# Side-chain preferences in a minibinder directed at a phage protein

The target is a phage protein with the sequence: MDRTRLANIAADITLKHFFTDNDVSVISRNFENGDYAVLIKHVDPRYEYGYEYMGIYNFNSVEVAKERHKIMLEVMAGERLIPDE

The starting minibinder has the sequence: MKIKVKAKFKGEEEWKEGPLAIDAAGEENRKEAIAPLEIRNPGESPKDALIEEFLVINTDIPPEEIVEQAAEKIKEMFPDKIEEVEAEVEDKN

This is the structural model for those sequences.
Amino acid sequence: MDRTRLANIAADITLKHFFTDNDVSVISRNFENGDYAVLIKHVDPRYEYGYEYMGIYNFNSVEVAKERHKIMLEVMAGERLIPDE
Amino acid sequence: MKIKVKAKFKGEEEWKEGPLAIDAAGEENRKEAIAPLEIRNPGESPKDALIEEFLVINTDIPPEEIVEQAAEKIKEMFPDKIEEVEAEVEDKN
Repeated sequence: MDRTRLANIAADITLKHFFTDNDVSVISRNFENGDYAVLIKHVDPRYEYGYEYMGIYNFNSVEVAKERHKIMLEVMAGERLIPDE
Repeated sequence: MKIKVKAKFKGEEEWKEGPLAIDAAGEENRKEAIAPLEIRNPGESPKDALIEEFLVINTDIPPEEIVEQAAEKIKEMFPDKIEEVEAEVEDKN
């Protein structure tokens, strides 16, 4: 997936995060191997460990990125949990 | 897979614990995983985590070697805080 697409997704998630009442953090970062991502961390007692992460990475396909973008927005809206998969 | 991590902090007797989540981030051909780690006091909230970090883990090796790699990396990343690390694959019963 190209850098501009991921940047647009990260911007959309960050913008919508400010209108969210759920315990969700947005994380944009680089990793030591040169990969980079936007992630959410959702804190909720329904998770086994009380939280889960979901990320969209530079190496994801456009198809995976679109599906995860949709899921992240639903989680932020309180409509679902991050899936185990 | 998830790896159960236990860490003994320097100057403390009680071991801390938490998961390291190994997944392929939706891509099956990856040789490396970006793995979130959280370590906290037993029974405490994830908001009180003592360590939160992401590890880059080589997954192109047997599971027992992935576990050993993880323990070594955690100890190396936090040499001033962590004295010992134990790790094992988490069984789902």

None of these binders has been made or assayed, and all structures and effects on binding are computational predictions.

## The binder's third and fourth strands and their surroundings

The first design carries E38R on the binder's third strand, where glutamate forms a salt bridge with target K41 and lies against target Y51. Predicted affinity decreases. The arginine keeps the Y51 contact and reaches target Y53, but it brings a positive charge close to K41, and binder P46 loses touch with Y51. Turning an attraction into a repulsion probably explains the loss.

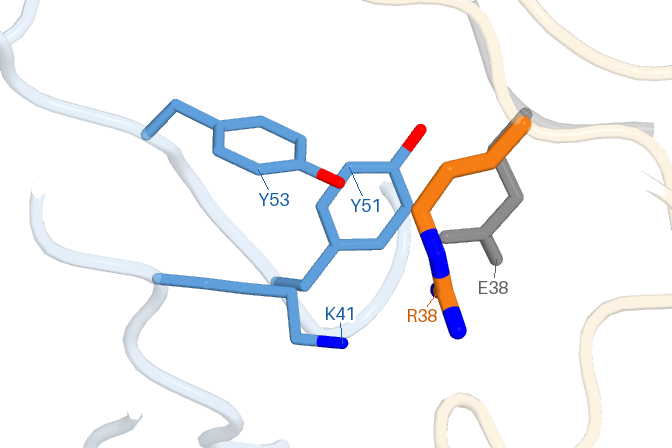
Binder edit E38R with target K41, Y51 and Y53, with the old side chain in gray, the new one in orange and target residues in blue. Each close-up shows one of several predicted models, with close polar atoms joined by dashes; only those that persist from model to model count as bonds in the text.

On the fourth strand, F54Q replaces a binder ring that rests against target R29, F31, L39 and Y53. The modelled interaction gets much weaker, and the binder can no longer be placed reliably on the target. A smaller, polar amide is presumably a poor substitute for phenylalanine on this largely hydrophobic patch.

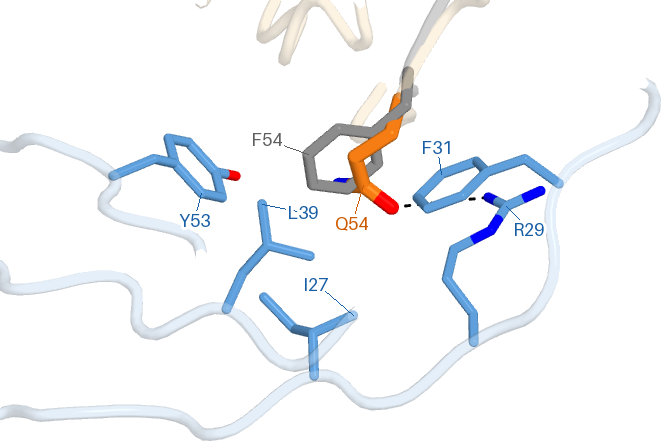
Binder edit F54Q with target I27, R29, F31, L39 and Y53.

K73R alters a lysine in the binder's helix that pairs with target E32. The score is essentially unchanged, and the starting design remains the current lead. Arginine forms the same salt bridge, which suggests that either basic residue serves. Elsewhere, binder K2 loses its contact with target Y49 at no evident cost.

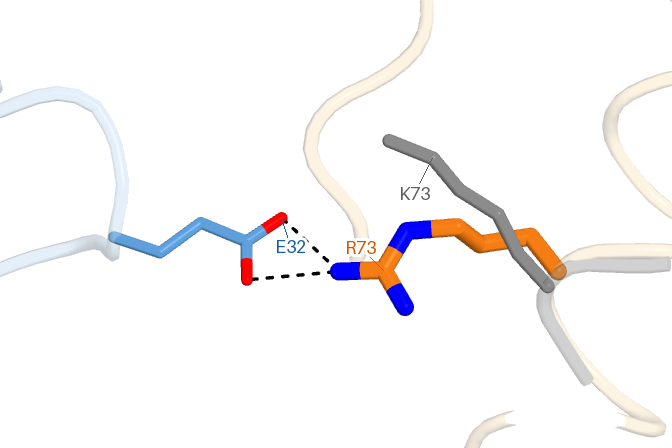
Binder edit K73R with target E32.

E38L puts leucine in place of the binder glutamate that meets target K41 and Y51. This design is superior by the score and becomes the current lead, so L38 is carried forward. Leucine gives up the salt bridge but stays against Y51. Meanwhile, binder D23 pairs with target R68, binder F54 reaches target I27, binder P46 exchanges target G50 for V43, and binder K2 leaves target Y49. A nonpolar side chain may suit the Y51 ring better than either charge, although the surrounding adjustments could also contribute.

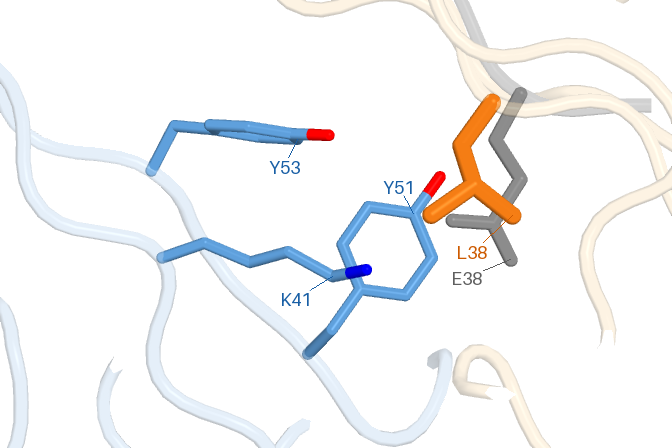
Binder edit E38L with target K41, Y51 and Y53.

In the current lead, binder E52 on the fourth strand forms a salt bridge with target K41 and a hydrogen bond with target Y53. With E52Y, predicted affinity decreases sharply. Tyrosine still hydrogen-bonds to Y53 and also lies against it, but the K41 bridge disappears, as does the one between binder D23 and target R68. With position 38 now neutral, binder E52 may be especially valuable as a partner for the lysine's charge.

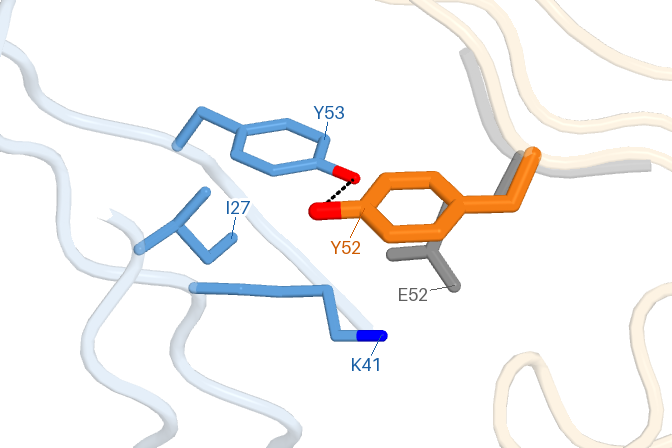
Binder edit E52Y with target I27, K41 and Y53.

A25S adds a hydroxyl to a binder loop residue that nestles against target Y57 and F59 and makes a backbone hydrogen bond to target N60. Predicted affinity holds steady, and the edit is set aside. Serine has no persistent contact with the target, so the alanine's contacts appear to contribute little.

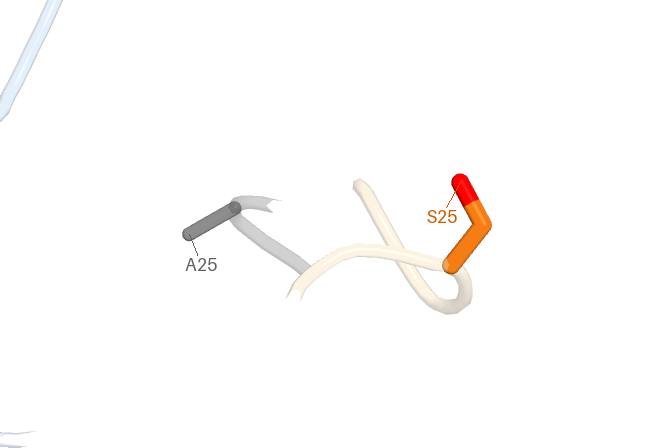
Binder edit A25S, with the old binder superimposed on the new pose and no target residue near enough to draw.

E52H tries histidine at the binder position that engages target K41 and Y53. The design is inferior by the score. Histidine only grazes these residues, and its mostly neutral ring is unlikely to replace a carboxylate opposite lysine.

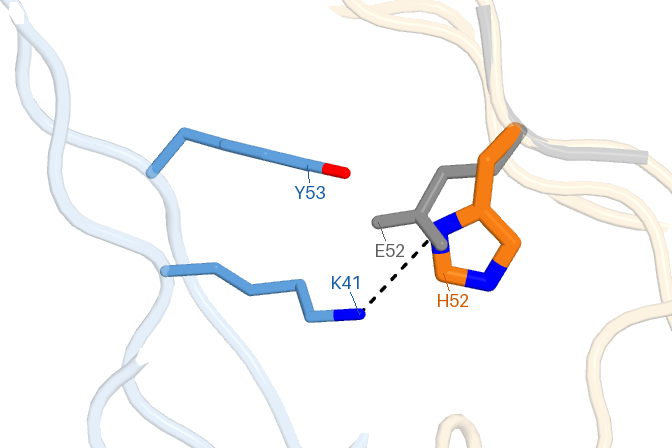
Binder edit E52H with target K41 and Y53.

The next design combines I34L and V56R. Binder I34, on the third strand, sits against target F31 and Y57, while binder V56, on the fourth, touches target E32 and N33. The modelled interaction becomes far weaker, and no dependable bound arrangement emerges. Either the altered branching of leucine or the bulk and charge of arginine could disturb the fit, but their effects cannot be separated.

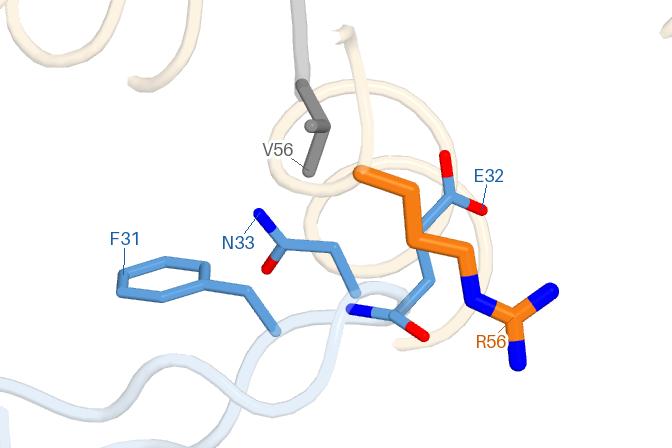
Binder edit V56R with target F31, E32 and N33, with the variant superimposed on the earlier design's pose.

L38Y and E52R together replace the binder leucine beside target Y51 and the glutamate bonded to target K41 and Y53. The result is greatly inferior by the score. The new tyrosine touches all of these residues and hydrogen-bonds to K41 and Y53, whereas the arginine sets a positive charge beside K41. Binder P46 also shifts from target V43 back to G50, and binder F54 loses target I27. Charge reversal would fit the other losses at position 52, though the tyrosine may share responsibility.

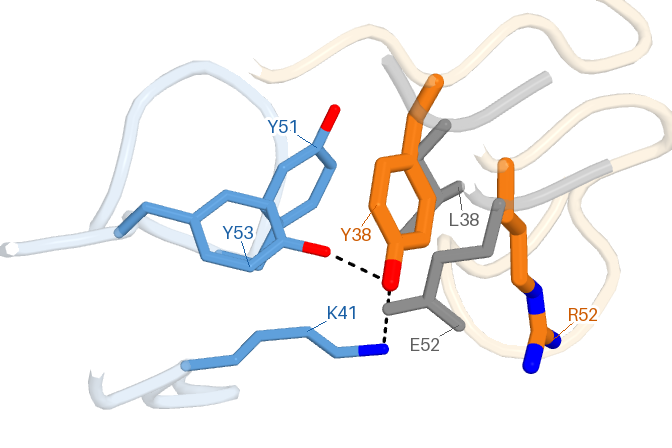
Binder edits L38Y and E52R with target K41, Y51 and Y53.

## The binder's loop at 46, helix and third strand

P46L changes a binder loop proline that contacts target V43 and Y51. The modelled interaction gets weaker. Leucine lies against target G50 and Y51, and neighbouring binder K47 loses both its salt bridge to target D23 and its contact with V43. New contacts from binder P19 to target Y51 and from binder E32 to target N33 do not compensate. Proline's rigidity probably holds the loop in a shape that presents K47 to the target.

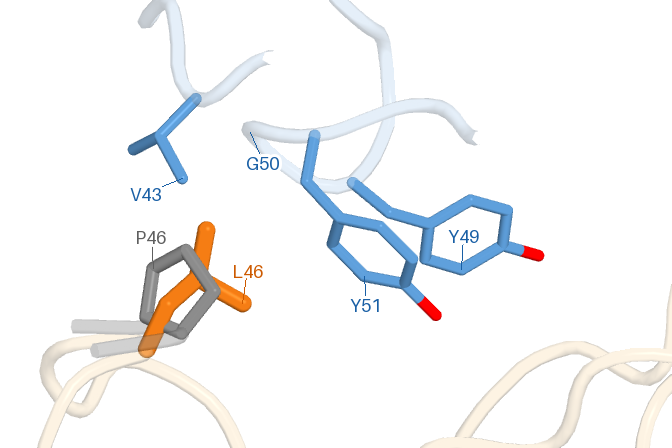
Binder edit P46L with target V43, Y49, G50 and Y51.

K73R is now applied to the current lead, in which the binder lysine only brushes target E32. Predicted affinity stays about level, and lysine is retained. Arginine does form a salt bridge with that glutamate, but the pairing seems to add little, perhaps because water competes for both charges.

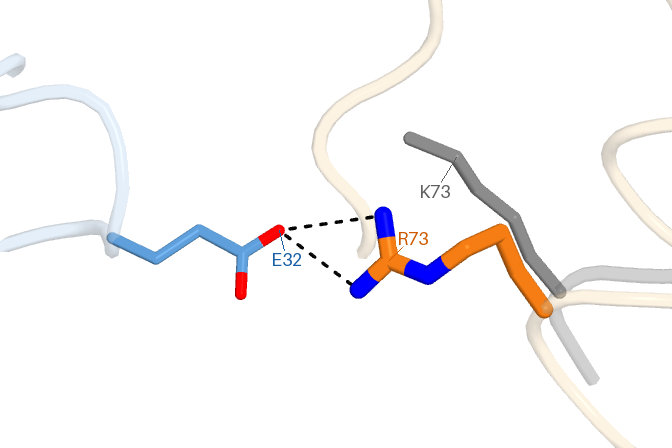
Binder edit K73R beside target E32.

I34K introduces a charge where binder isoleucine meets the rings of target F31 and Y57. There is a large decrease in predicted affinity. Lysine still touches both rings and gains a salt bridge to target D35, yet binder F54 loses target I27, and binder V56 parts from target E32 and N33. The likely lesson is that a new ion pair cannot repay the loss of a compact hydrophobic fit here.

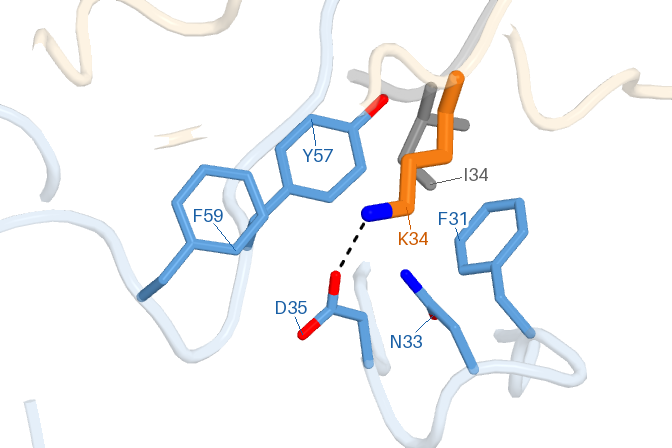
Binder edit I34K with target F31, N33, D35, Y57 and F59.

## The binder's second strand and adjoining loop

Binder D23, on the second strand, lies against target Y57, hydrogen-bonds to it and pairs with target R68. D23Y leaves the score about where it was and is not adopted. Tyrosine trades those contacts for a hydrogen bond to target E52. Either the exchange is roughly even or this position contributes little.

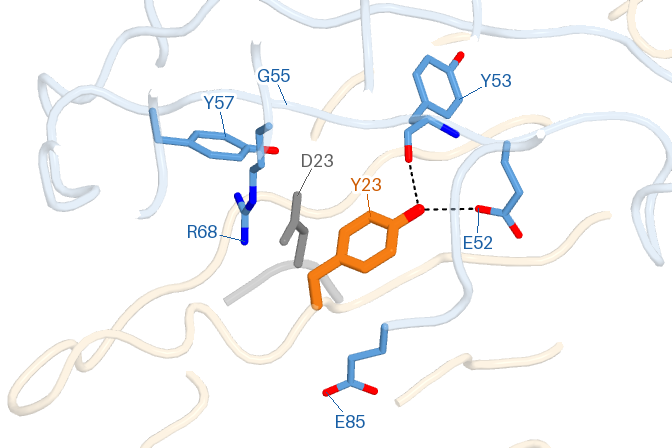
Binder edit D23Y with target E52, Y53, G55, Y57, R68 and E85.

A21K is next paired with A25S. Binder A21, on the second strand, has no lasting target contact, while binder A25 meets target Y57, F59 and N60. Predicted affinity increases, and both edits pass into the current lead. The lysine forms salt bridges with target E52 and D84, and the serine again lacks a stable partner. Binder K2 switches from target E52 to E48, binder E32 settles against target N33, and binder E90 stops resting on target Y49. Because A25S alone makes no clear difference in the same background, the gain most plausibly comes from placing lysine near acidic target residues.

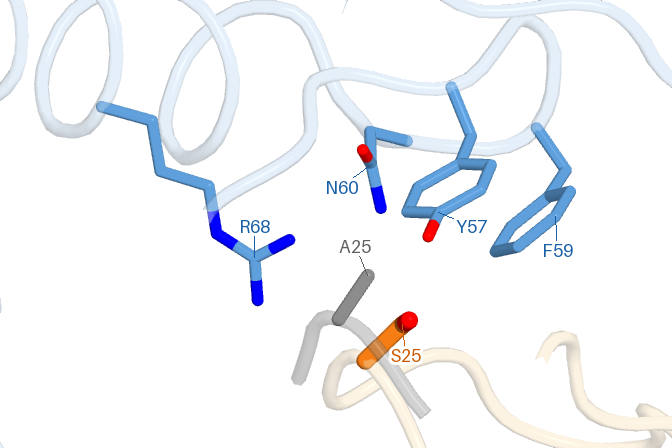
Binder edit A25S with target Y57, F59, N60 and R68.

P19I replaces a proline on the same binder strand that touches target Y49. The modelled interaction gets stronger, and this design becomes the current lead. Isoleucine contacts the same ring. Binder K21 gains a hydrogen bond to the backbone of target Y53 while losing its bridge to target D84, and binder K2 returns from target E48 to E52. Farther away, binder I34 reaches target D35, and binder E32 no longer presses against target N33. Isoleucine favors strand geometry and restores the backbone NH that proline lacks, so it may help this strand align with the target.

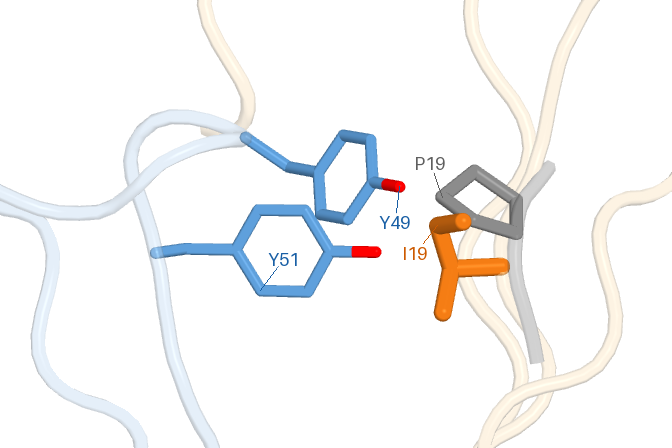
Binder edit P19I with target Y49 and Y51.

## The binder's loops and fourth strand

R30Y and V56P are made together. Binder R30, in a loop, pairs with target D35 and leans on target F59, while binder V56 contacts target E32 and N33. By the score, the design is inferior. Tyrosine keeps the F59 contact but offers D35 a hydrogen bond in place of the salt bridge, and proline makes no consistent contact. Binder I34 also leaves D35 and gains a backbone hydrogen bond to target Y57. The lost charge pair, a proline within a strand, or both could account for the decline.

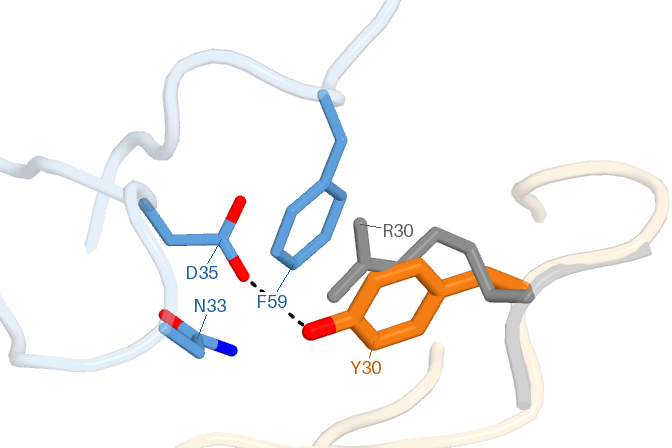
Binder edit R30Y with target N33, D35 and F59.

P62S affects a binder loop residue with no regular partner on the target. The modelled interaction is about as strong as before, so proline stays. Serine likewise does not engage the target, and a new hydrogen bond between binder E27 and target N60 brings no apparent benefit.

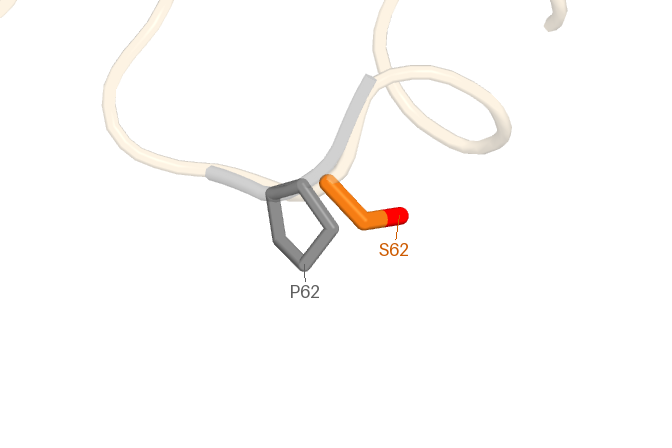
Binder edit P62S, with no target residue near enough to draw.

E53D shortens an acidic side chain on the binder's fourth strand that pairs with target R29. The design is equivalent by the score, and the current lead stands. Aspartate preserves the salt bridge, suggesting that either length is accommodated.

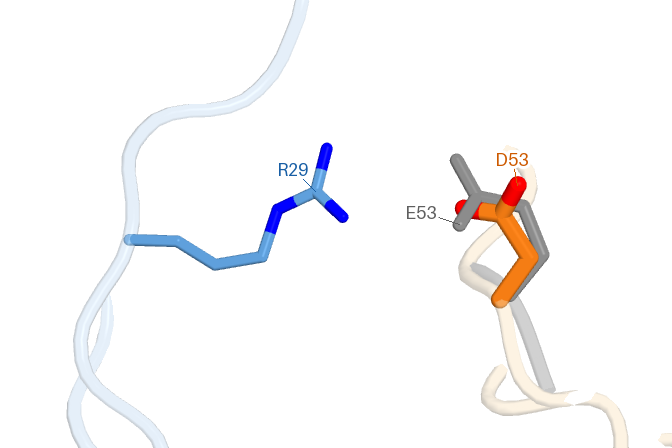
Binder edit E53D with target R29.

F54R replaces the binder ring that now lies against target I27, R29, F31 and L39. Predicted affinity decreases. Arginine keeps the contacts with I27 and F31 but loses R29 and L39, while binder S25 gains a hydrogen bond to target R68. As with glutamine, a flexible polar side chain seems unable to cover this patch as phenylalanine does.

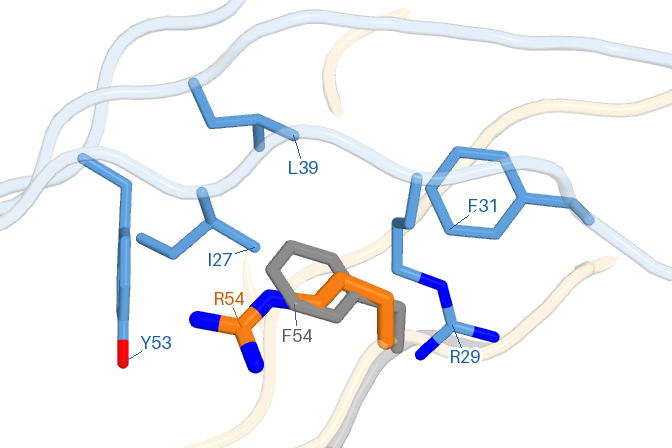
Binder edit F54R with target I27, R29, F31, L39 and Y53.

## The interface as a whole

The best design overall carries P19I, A21K, A25S and E38L. It is far superior to the starting design by the score, and its interface is predicted with confidence.

Its sequence is: MKIKVKAKFKGEEEWKEGILKIDASGEENRKEAIAPLLIRNPGESPKDALIEEFLVINTDIPPEEIVEQAAEKIKEMFPDKIEEVEAEVEDKN

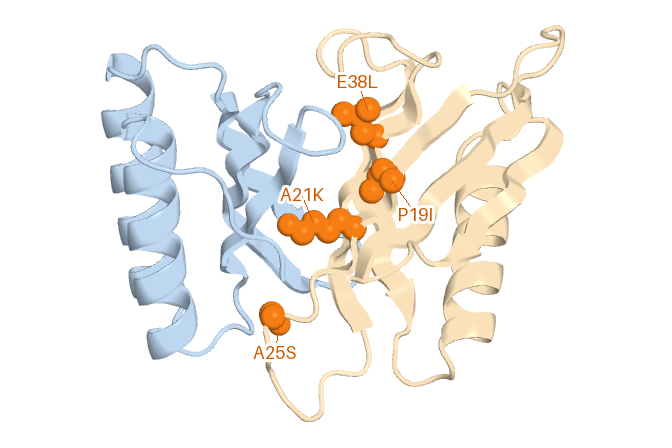
The whole final complex, with the target in pale blue, the binder in pale orange and the side chains that differ from the start as orange spheres.

The predictions favor a binder whose third and fourth strands cover the target's nonpolar surface. This means phenylalanine at 54 against target I27, R29, F31 and L39, a hydrophobic residue such as isoleucine at 34 against target F31 and Y57, and leucine at 38 against target Y51. They also favor an acid at binder 52 opposite target K41 and lysine at binder 21 opposite target E52. Backbone shape appears to matter too, with isoleucine preferred in the strand at binder 19 and proline in the loop at binder 46.

Binder positions 23, 25, 53, 62 and 73 tolerate the substitutions tried. The predictions argue against placing positive charge beside target K41, removing the acid at binder 52, or putting polar or charged side chains at binder 34 and 54, even where the change offers a new salt bridge.